A phenylalanine on one of the target's strands offers its backbone to a partner, next to a helical surface rich in leucines. The target is a DUF3887 domain-containing protein from Mycobacteriaceae, and the binder is an 84-residue minibinder.

Target sequence: MLPDQVALATLDEIVRGDYPAAAADFNPTMQSLLPTQALQQSWDLYQQVFGAYQSHGVPENIQRGDVTVVNVPLQMTRRPGQFRLSVQPDGTVASLTFLKEGVPVP

Starting binder sequence: EEIEITFKTNYPEEMLKKDKGDNKVYVLIRGLKDDDPTEISFIRARRITEETDEYVEGEFLEPEFGKVFLIKARIPKKYLVPVR

The predicted pose of the binder on its target:
């Protein structure tokens, strides 16, 4: 699966509340570090601050060494944000973050 | 806004599999100012060396672009939400 397809699938699973499905895309290190409840609580808190999820924009891919960083713009009811994933060459997720709009990739 | 990171180093995956430290995971809020955080993510406390009403100090694990880093830091509790 292409990196942007991975990111959109993971986002859709999170939005549907299927956190085990979203976590299945993680590499073993991420699965070890991020219990599904942590993902759920992060998303819940993000929505408390940014408002309820409405839709996403077009993913943007940025190469950083071996990983592809995918930024997915998010339309939320209170203010816009971004969903950011890093995807390894084998198609697994190596990091995941919910962000304010406009935060640059380091 | 100020997480004091005093030390950061690579943490090998084989060490992660054998890690017997604390398993406390937190939602991590960065850039919390005027209720407008820059980033909401997570961090895992490997070892808590001091905890007060104001902060958690210790060693933390954070994934970053396919690698895991051990971070020695004091993190104010206003930036941390315990994961249940």
């Amino acid at each position: 699966m292409l990196p942007d397809q991975v990111a959109l699938a993971t986002l859709d699973e999170i939005v549907r509340g299927d956190y085990p499905a979203a976590a299945a895309d993680f590499n073993p290190t991420m699965q070890s570090l991020l219990p599904t409840q942590a993902l759920q609580q992060s998303w819940d808190l993000y929505q408390q601050v940014f408002g309820a999820y409405q839709s996403h924009g077009v993913p943007e891919n940025i190469q950083r060494g071996d990983v592809t960083v995918v930024n997915v713009p998010l339309q939320m009811t209170r203010r816009p944000g971004q969903f950011r994933l890093s995807v390894q060459p084998d198609g697994t997720v190596a990091s995941l973050t919910f962000l304010k709009e406009g935060v640059p990739v380091p | 806004e100020e997480i004091e990171i005093t030390f950061k180093t690579n943490y090998p995956e084989e060490m992660l599999k054998k890690d017997k430290g604390d398993n406390k995971v937190y939602v991590l809020i960065r850039g919390l100012k005027d209720d407008d955080p820059t980033e909401i993510s997570f961090i895992r406390a490997r070892r808590i060396t001091e905890e007060t009403d104001e902060y958690v100090e210790g060693e933390f694990l954070e994934p970053e672009f396919g690698k895991v880093f051990l971070i020695k830091a004091r993190i104010p509790k206003k930036y941390l939400v315990p994961v249940r």

Every structure and effect described here comes from computation, not measurement.

That phenylalanine is the target's Phe98. In the starting design, the binder's third strand lies alongside it, with backbone hydrogen bonds from binder Ile40 and Thr38 to target Phe98 and Lys100, respectively. The binder's second strand and its tail rest against the target helix carrying Gln41.

## Tryptophan at 13

If the binder undergoes Glu13Trp, its complex with the target is predicted to form about as readily. This loop glutamate only grazes target Pro28 and Thr29, whereas tryptophan packs against both. The extra contact brings no evident benefit, and the starting design stays.

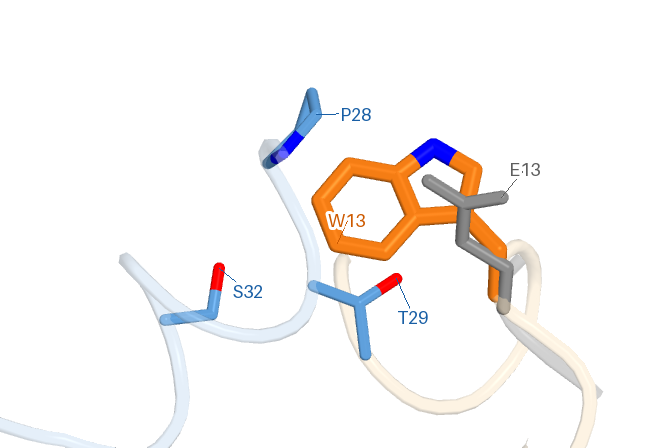
Glu13Trp near target Pro28, Thr29 and Ser32, with the old side chain gray, the new one orange and target residues blue. These views use one predicted model apiece and draw its polar contacts as dashes; a bond that most other predictions lack is treated as absent in the text.

## Positions 17 and 27

Modeling suggests that, upon Lys17Pro/Val27Ile, the binder roughly retains its affinity. Loop position 17 makes no lasting contact either way. On the second strand, isoleucine meets target Gln41 and Ser42 as valine does, so an extra carbon seems to fit, though binder Pro82 loses its backbone hydrogen bond to Gln41. Neither replacement is kept.

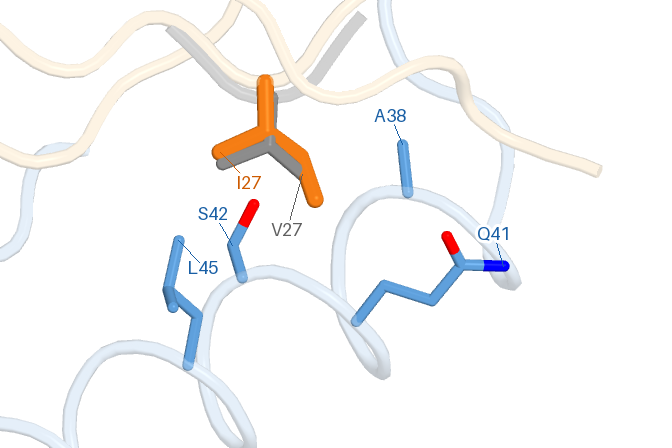
Val27Ile beside target Ala38, Gln41, Ser42 and Leu45.

## Positions 13, 40, 42 and 61

Introducing Glu13Asp/Ile40Gly/Phe42Trp/Leu61Phe is expected to lower binding sharply. No reliable complex emerges. Glycine removes the side chain that lies against target Ser42, Leu45 and Tyr46, while positions 42 and 61 both grow beside target Leu33. Lost packing and crowding are plausible causes, but cannot be separated.

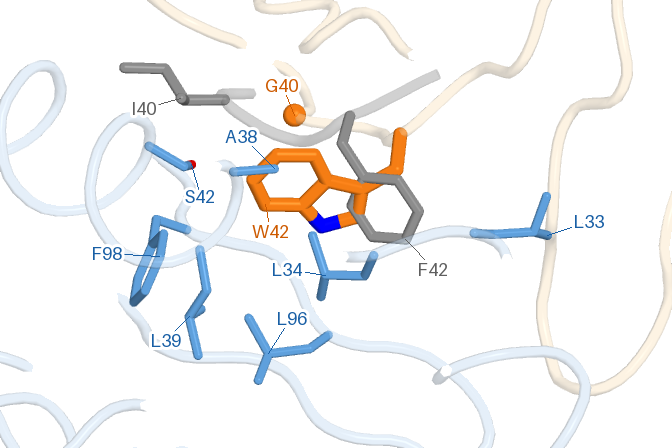
Phe42Trp and Ile40Gly with target Leu33, Leu34, Ser42, Leu96 and Phe98.

## Positions 16, 27, 37 and 65

When Leu16His/Val27Trp/Pro37Phe/Phe65Met is introduced into the best design so far, predicted binding declines steeply. The binder's placement becomes uncertain. All four original residues pack against the target, including Leu16 on target Thr29 and Leu33. Tryptophan may be too large for valine's place against the Gln41 helix, though any of the four could contribute.

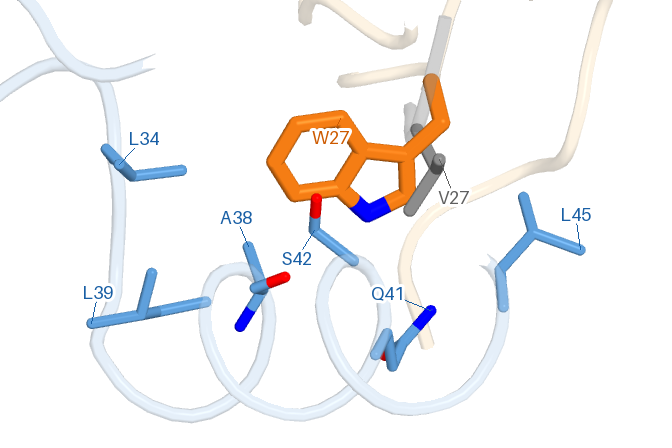
Val27Trp among target Leu34, Ala38, Gln41, Ser42 and Leu45.

## Positions 16, 25, 39 and 83

The Leu16Tyr/Val25Ile/Glu39Trp/Val83Gln variant shows much poorer predicted binding. It has no dependable docked structure. Beforehand, binder Val25 touches target Pro35, Glu39 lies over Thr97 and Leu99, and Val83 rests on Gln37, Ala38 and Gln41. Every replacement adds bulk at an existing contact, which may be more than the interface can absorb.

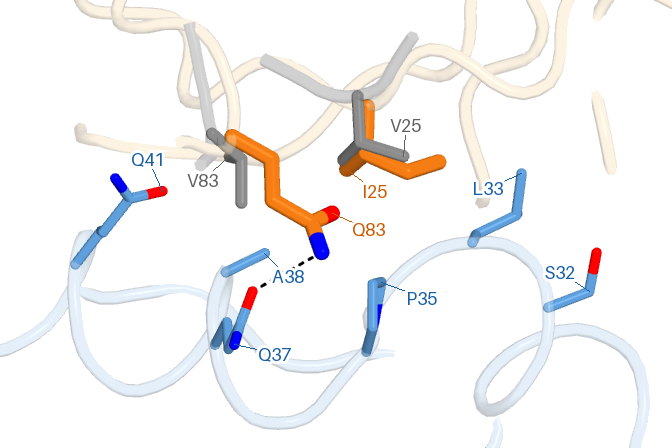
Val83Gln and Val25Ile near target Leu33, Pro35, Gln37, Ala38 and Gln41.

## Positions 7, 25, 65 and 82

Built from the best design so far, Phe7Lys/Val25Leu/Phe65Asn/Pro82Lys is predicted to be neither stronger nor weaker. Leu25 still meets target Pro35, and Lys82 preserves the backbone bond to target Gln41, which needs no particular side chain. Asn65 gives up packing on target Val69 and Pro106, suggesting that the ring is dispensable. Position 7 remains outside the interface, and the starting design stands.

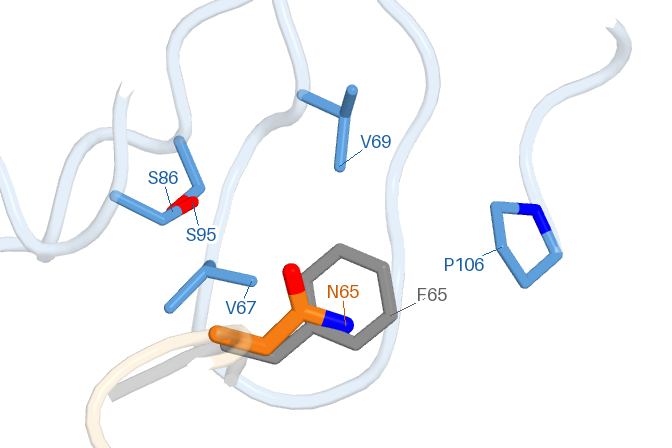
Phe65Asn near target Val67, Val69, Ser86, Ser95 and Pro106.

## Positions 42 and 63

If the binder undergoes Phe42Tyr/Pro63Glu, the complex is expected to form more readily. On the third strand, tyrosine preserves the ring's packing on target Met30, Leu33 and Leu34 while adding a hydroxyl. On the fourth, glutamate keeps proline's contact with Leu33 but trades Met30 for target Ser95. Polar groups may suit the border of this greasy patch, although neither replacement is tested alone. Both are carried forward.

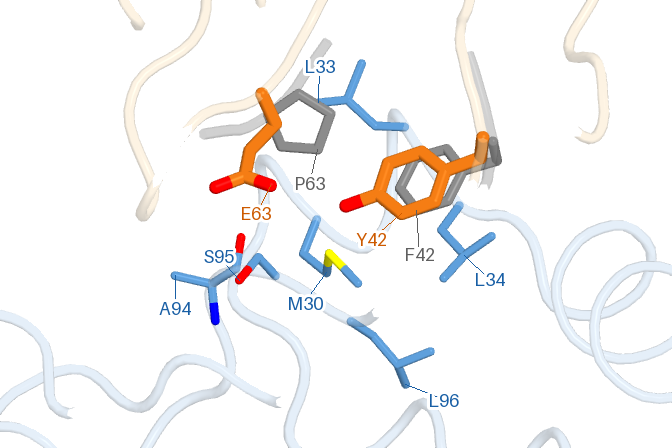
Phe42Tyr and Pro63Glu with target Met30, Leu33, Leu34, Ser95 and Leu96.

## Positions 27, 38, 41 and 81

Modeling suggests that, upon Val27Ile/Thr38Tyr/Ser41Glu/Val81Ala, the binder loses much of its affinity. No trustworthy arrangement is found. Ile27 was tolerated earlier, and binder Ser41 and Val81 only brush the target. Suspicion therefore leans toward the bulky tyrosine at 38, where threonine pairs with target Lys100 and packs on Val103.

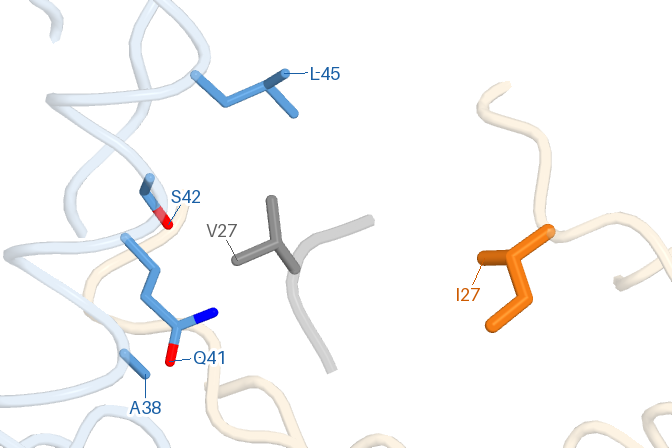
Val27Ile near target Ala38, Gln41, Ser42 and Leu45, with the variant superposed on the earlier design's pose.

## Valine at 65

Introducing Phe65Val is predicted to leave binding essentially intact. The loop's phenylalanine packs on target Val69, Val105 and Pro106, whereas valine only skims Val67, Val69, Ser86 and Ser95. Binder Glu63 gains a hydrogen bond to Ser95. Again the ring looks unnecessary, but valine is not adopted.

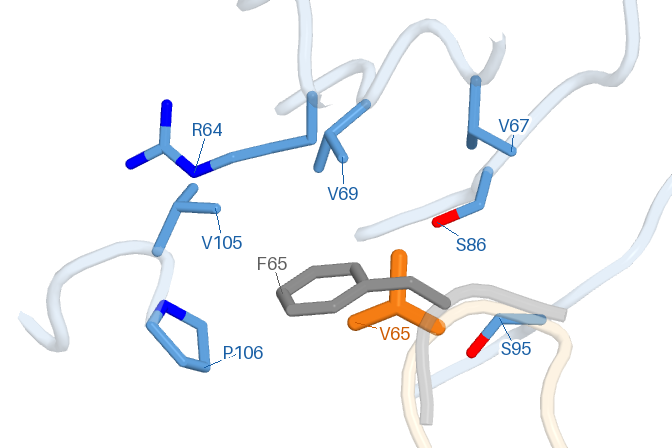
Phe65Val near target Val67, Val69, Ser86, Ser95, Val105 and Pro106.

## Positions 38 and 41

When Thr38Ala/Ser41Ile is introduced into the best design so far, predicted binding falls heavily. The complex cannot be modeled with confidence. Alanine could still bond to target Lys100 through its backbone, but favors strands less than threonine and offers less to target Val103. Isoleucine might instead crowd target Ser42 and Thr97, which the binder's serine just reaches.

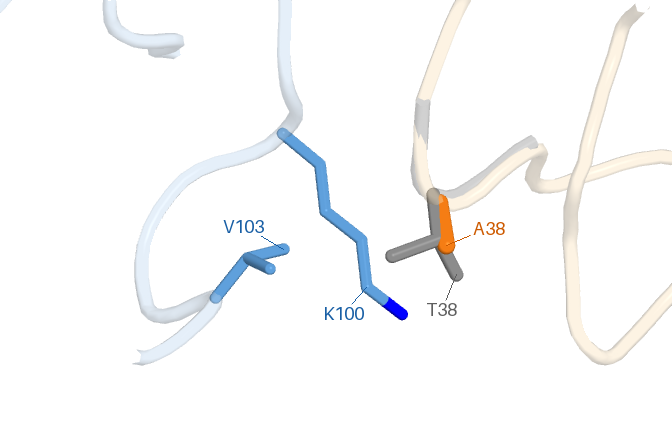
Thr38Ala beside target Lys100 and Val103.

## Threonine at 40

The Ile40Thr variant shows far poorer predicted binding. Threonine keeps the backbone bond to target Phe98 and adds a hydrogen bond to target Ser42, but isoleucine's packing on Ser42, Leu45 and Tyr46 disappears. Binder Tyr42 also loses target Met30. This single replacement suggests that a polar bond cannot substitute for nonpolar bulk here.

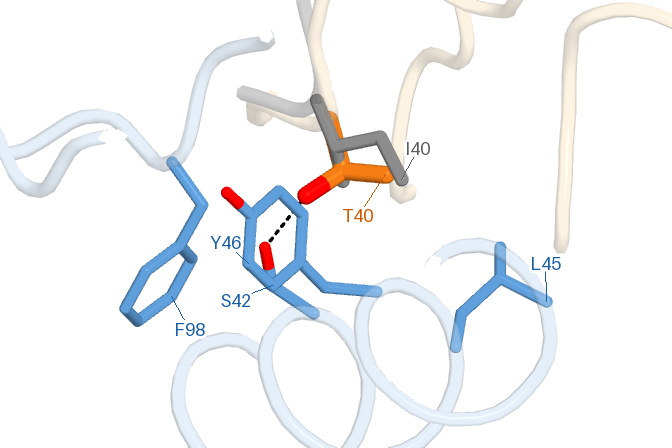
Ile40Thr among target Ser42, Leu45, Tyr46 and Phe98.

## Positions 63, 65, 66 and 68

Made from the best design so far, Glu63Asp/Phe65Leu/Gly66Leu/Val68Met is predicted to be the weaker binder. Leu66 gains packing on target Val67 and Gln88, and Met68 on Leu33, while Leu65 touches only lightly. The shorter Asp63 loosens its hold on target Leu33 and Ser95. That lost reach, or losing a flexible loop glycine, may outweigh the new contacts.

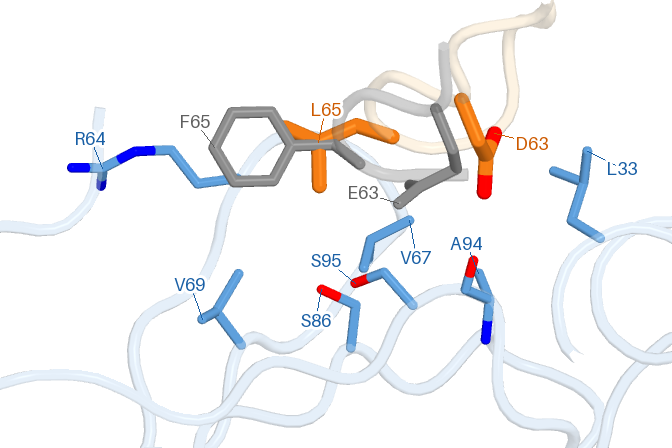
Phe65Leu and Glu63Asp near target Leu33, Arg64, Val69, Ser86 and Ser95.

## Positions 27, 36, 38 and 65

If the binder undergoes Val27Gln/Asp36Gln/Thr38Met/Phe65Leu, the complex is predicted to form far less readily. Its geometry is left unresolved. Neutral glutamine cannot reproduce binder Asp36's salt bridges to target Arg79 and Lys100, and two compact, branched strand residues become long and flexible. Either change could unsettle the interface.

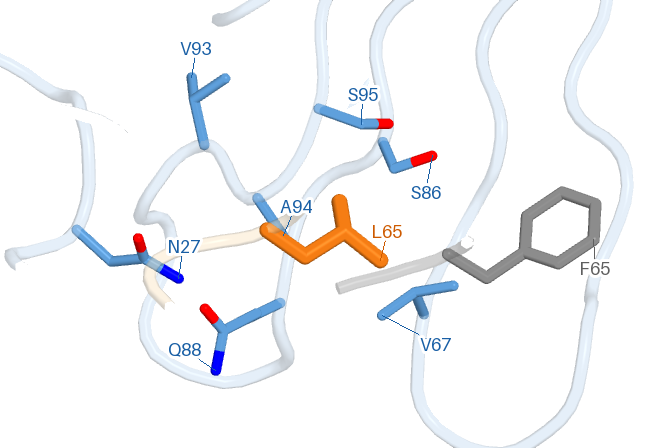
Phe65Leu near target Val67, Ser86, Gln88, Ala94 and Ser95, with the variant superposed on the earlier design's pose.

## Leucine at 65

Modeling suggests that, upon Phe65Leu alone, the binder gains affinity. Leucine exchanges the ring's packing for glancing contacts spread over target Arg64, Val67, Val69, Ser86, Ser95, Val105 and Pro106. Binder Glu63 bonds to Ser95, but it also does so with Val65, and Asp36 loses target Arg79, so the contacts do not explain the gain. Leu65 is carried forward, and the earlier losses involving it probably arose from its companions.

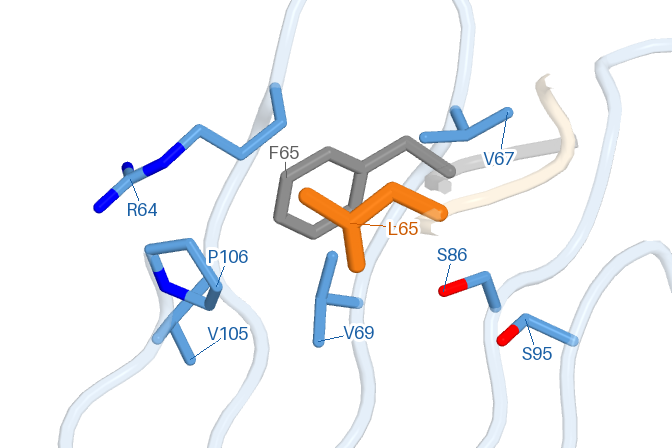
Phe65Leu among target Arg64, Val67, Val69, Ser95, Val105 and Pro106.

## Positions 25, 37, 63 and 65

Introducing Val25Met/Pro37Trp/Glu63Ser/Leu65Val is expected to lower binding greatly. Met25 adds contact with target Leu33, and Trp37 still packs on target Val49. Ser63, however, loses glutamate's packing and its bond to target Ser95, and Val65 reaches fewer residues than leucine. These losses, or removing the loop's rigid proline, could be responsible.

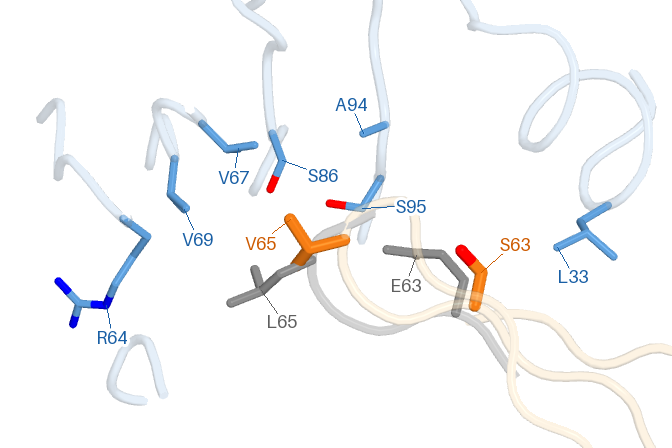
Leu65Val and Glu63Ser near target Leu33, Val67, Ser86, Ala94 and Ser95.

## Positions 38 and 65

When Thr38Val/Leu65Phe is introduced into the best design so far, predicted binding declines. Val38 keeps the backbone bond to target Lys100, and its packing shifts to Val103. Phe65 packs on target Arg64, Val69, Val105 and Pro106, while binder Glu63 loses its bond to Ser95. Undoing the favorable leucine could account for the decline, leaving valine's own effect unclear.

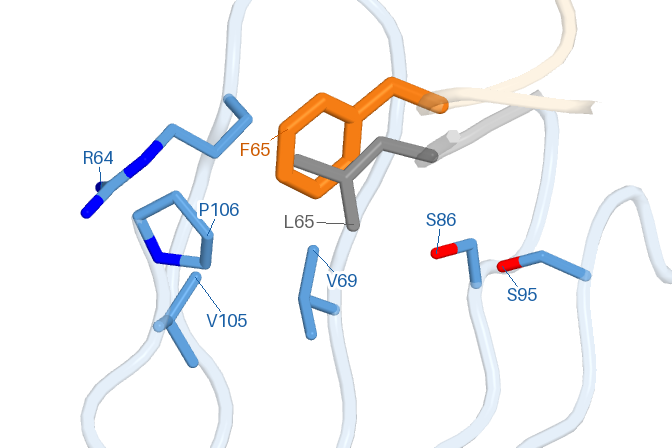
Leu65Phe beside target Arg64, Val69, Ser95, Val105 and Pro106.

## Serine at 37

The Pro37Ser variant shows much poorer predicted binding. Proline packs on target Val49, whereas serine only brushes target Lys100, and neighboring binder Asp36 loses both its packing and its salt bridge with that lysine. Proline probably supplies a nonpolar contact and also holds the loop in shape.

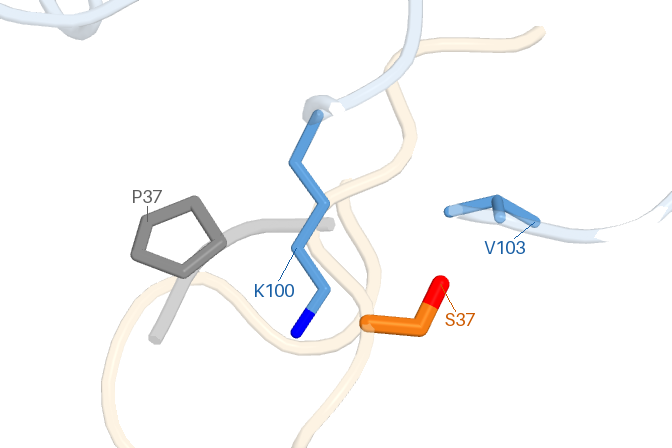
Pro37Ser near target Lys100 and Val103, with the old binder superposed on the new pose.

## Positions 7, 41, 44 and 82

Derived from the best design so far, Phe7Ser/Ser41Asp/Arg44Leu/Pro82Ala is predicted to be the stronger binder. Asp41 packs on target Thr97, which serine only grazes, and binder Asp36 regains target Arg79. Leu44 gives up arginine's hydrogen bond to target Ser32 and its packing on Leu33, while binder Leu16 gains packing on Leu33. Ala82 keeps the backbone bond to target Gln41, and Ser7 makes no lasting contact. No single replacement can be credited, and all four are kept.

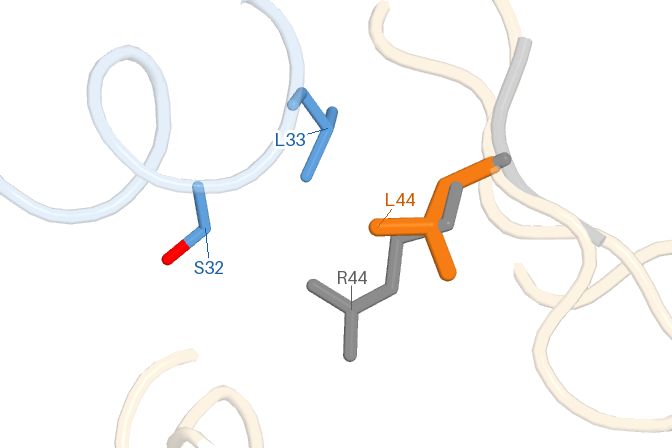
Arg44Leu beside target Ser32 and Leu33.

## What the target wants

The best design overall carries Phe7Ser/Ser41Asp/Phe42Tyr/Arg44Leu/Pro63Glu/Phe65Leu/Pro82Ala. It is predicted to bind far better than the start, with a confidently modeled interface.

Final binder sequence: EEIEITSKTNYPEEMLKKDKGDNKVYVLIRGLKDDDPTEIDYILARRITEETDEYVEGEFLEEELGKVFLIKARIPKKYLVAVR

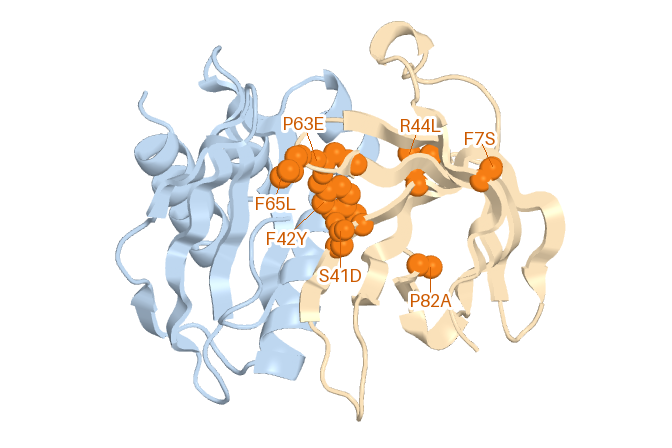
The final complex, with the target pale blue, the binder pale orange and side chains that differ from the start as orange spheres.

The predictions favor a binder strand paired with target Phe98 and Lys100, anchored by nonpolar Ile40 against Leu45 and Tyr46 and preceded by Pro37 against Val49. Single replacements support these two binder residues most clearly, along with leucine over phenylalanine at 65.

Evidence from combined replacements favors acidic Asp36 near target Arg79 and Lys100, threonine at 38, and a glutamate at 63 long enough to reach target Ser95. Binder Tyr42 covers target Met30, Leu33 and Leu34, and in the final model also bonds to the backbone of Leu96. Compact nonpolar residues at 27 and 83 appear to suit the target's Gln41 helix.

The predictions disfavor small polar residues at 37 and 40, and adding bulk at several existing contacts at once. Extra packing at the rim, as with Trp13, brings no predicted gain by itself.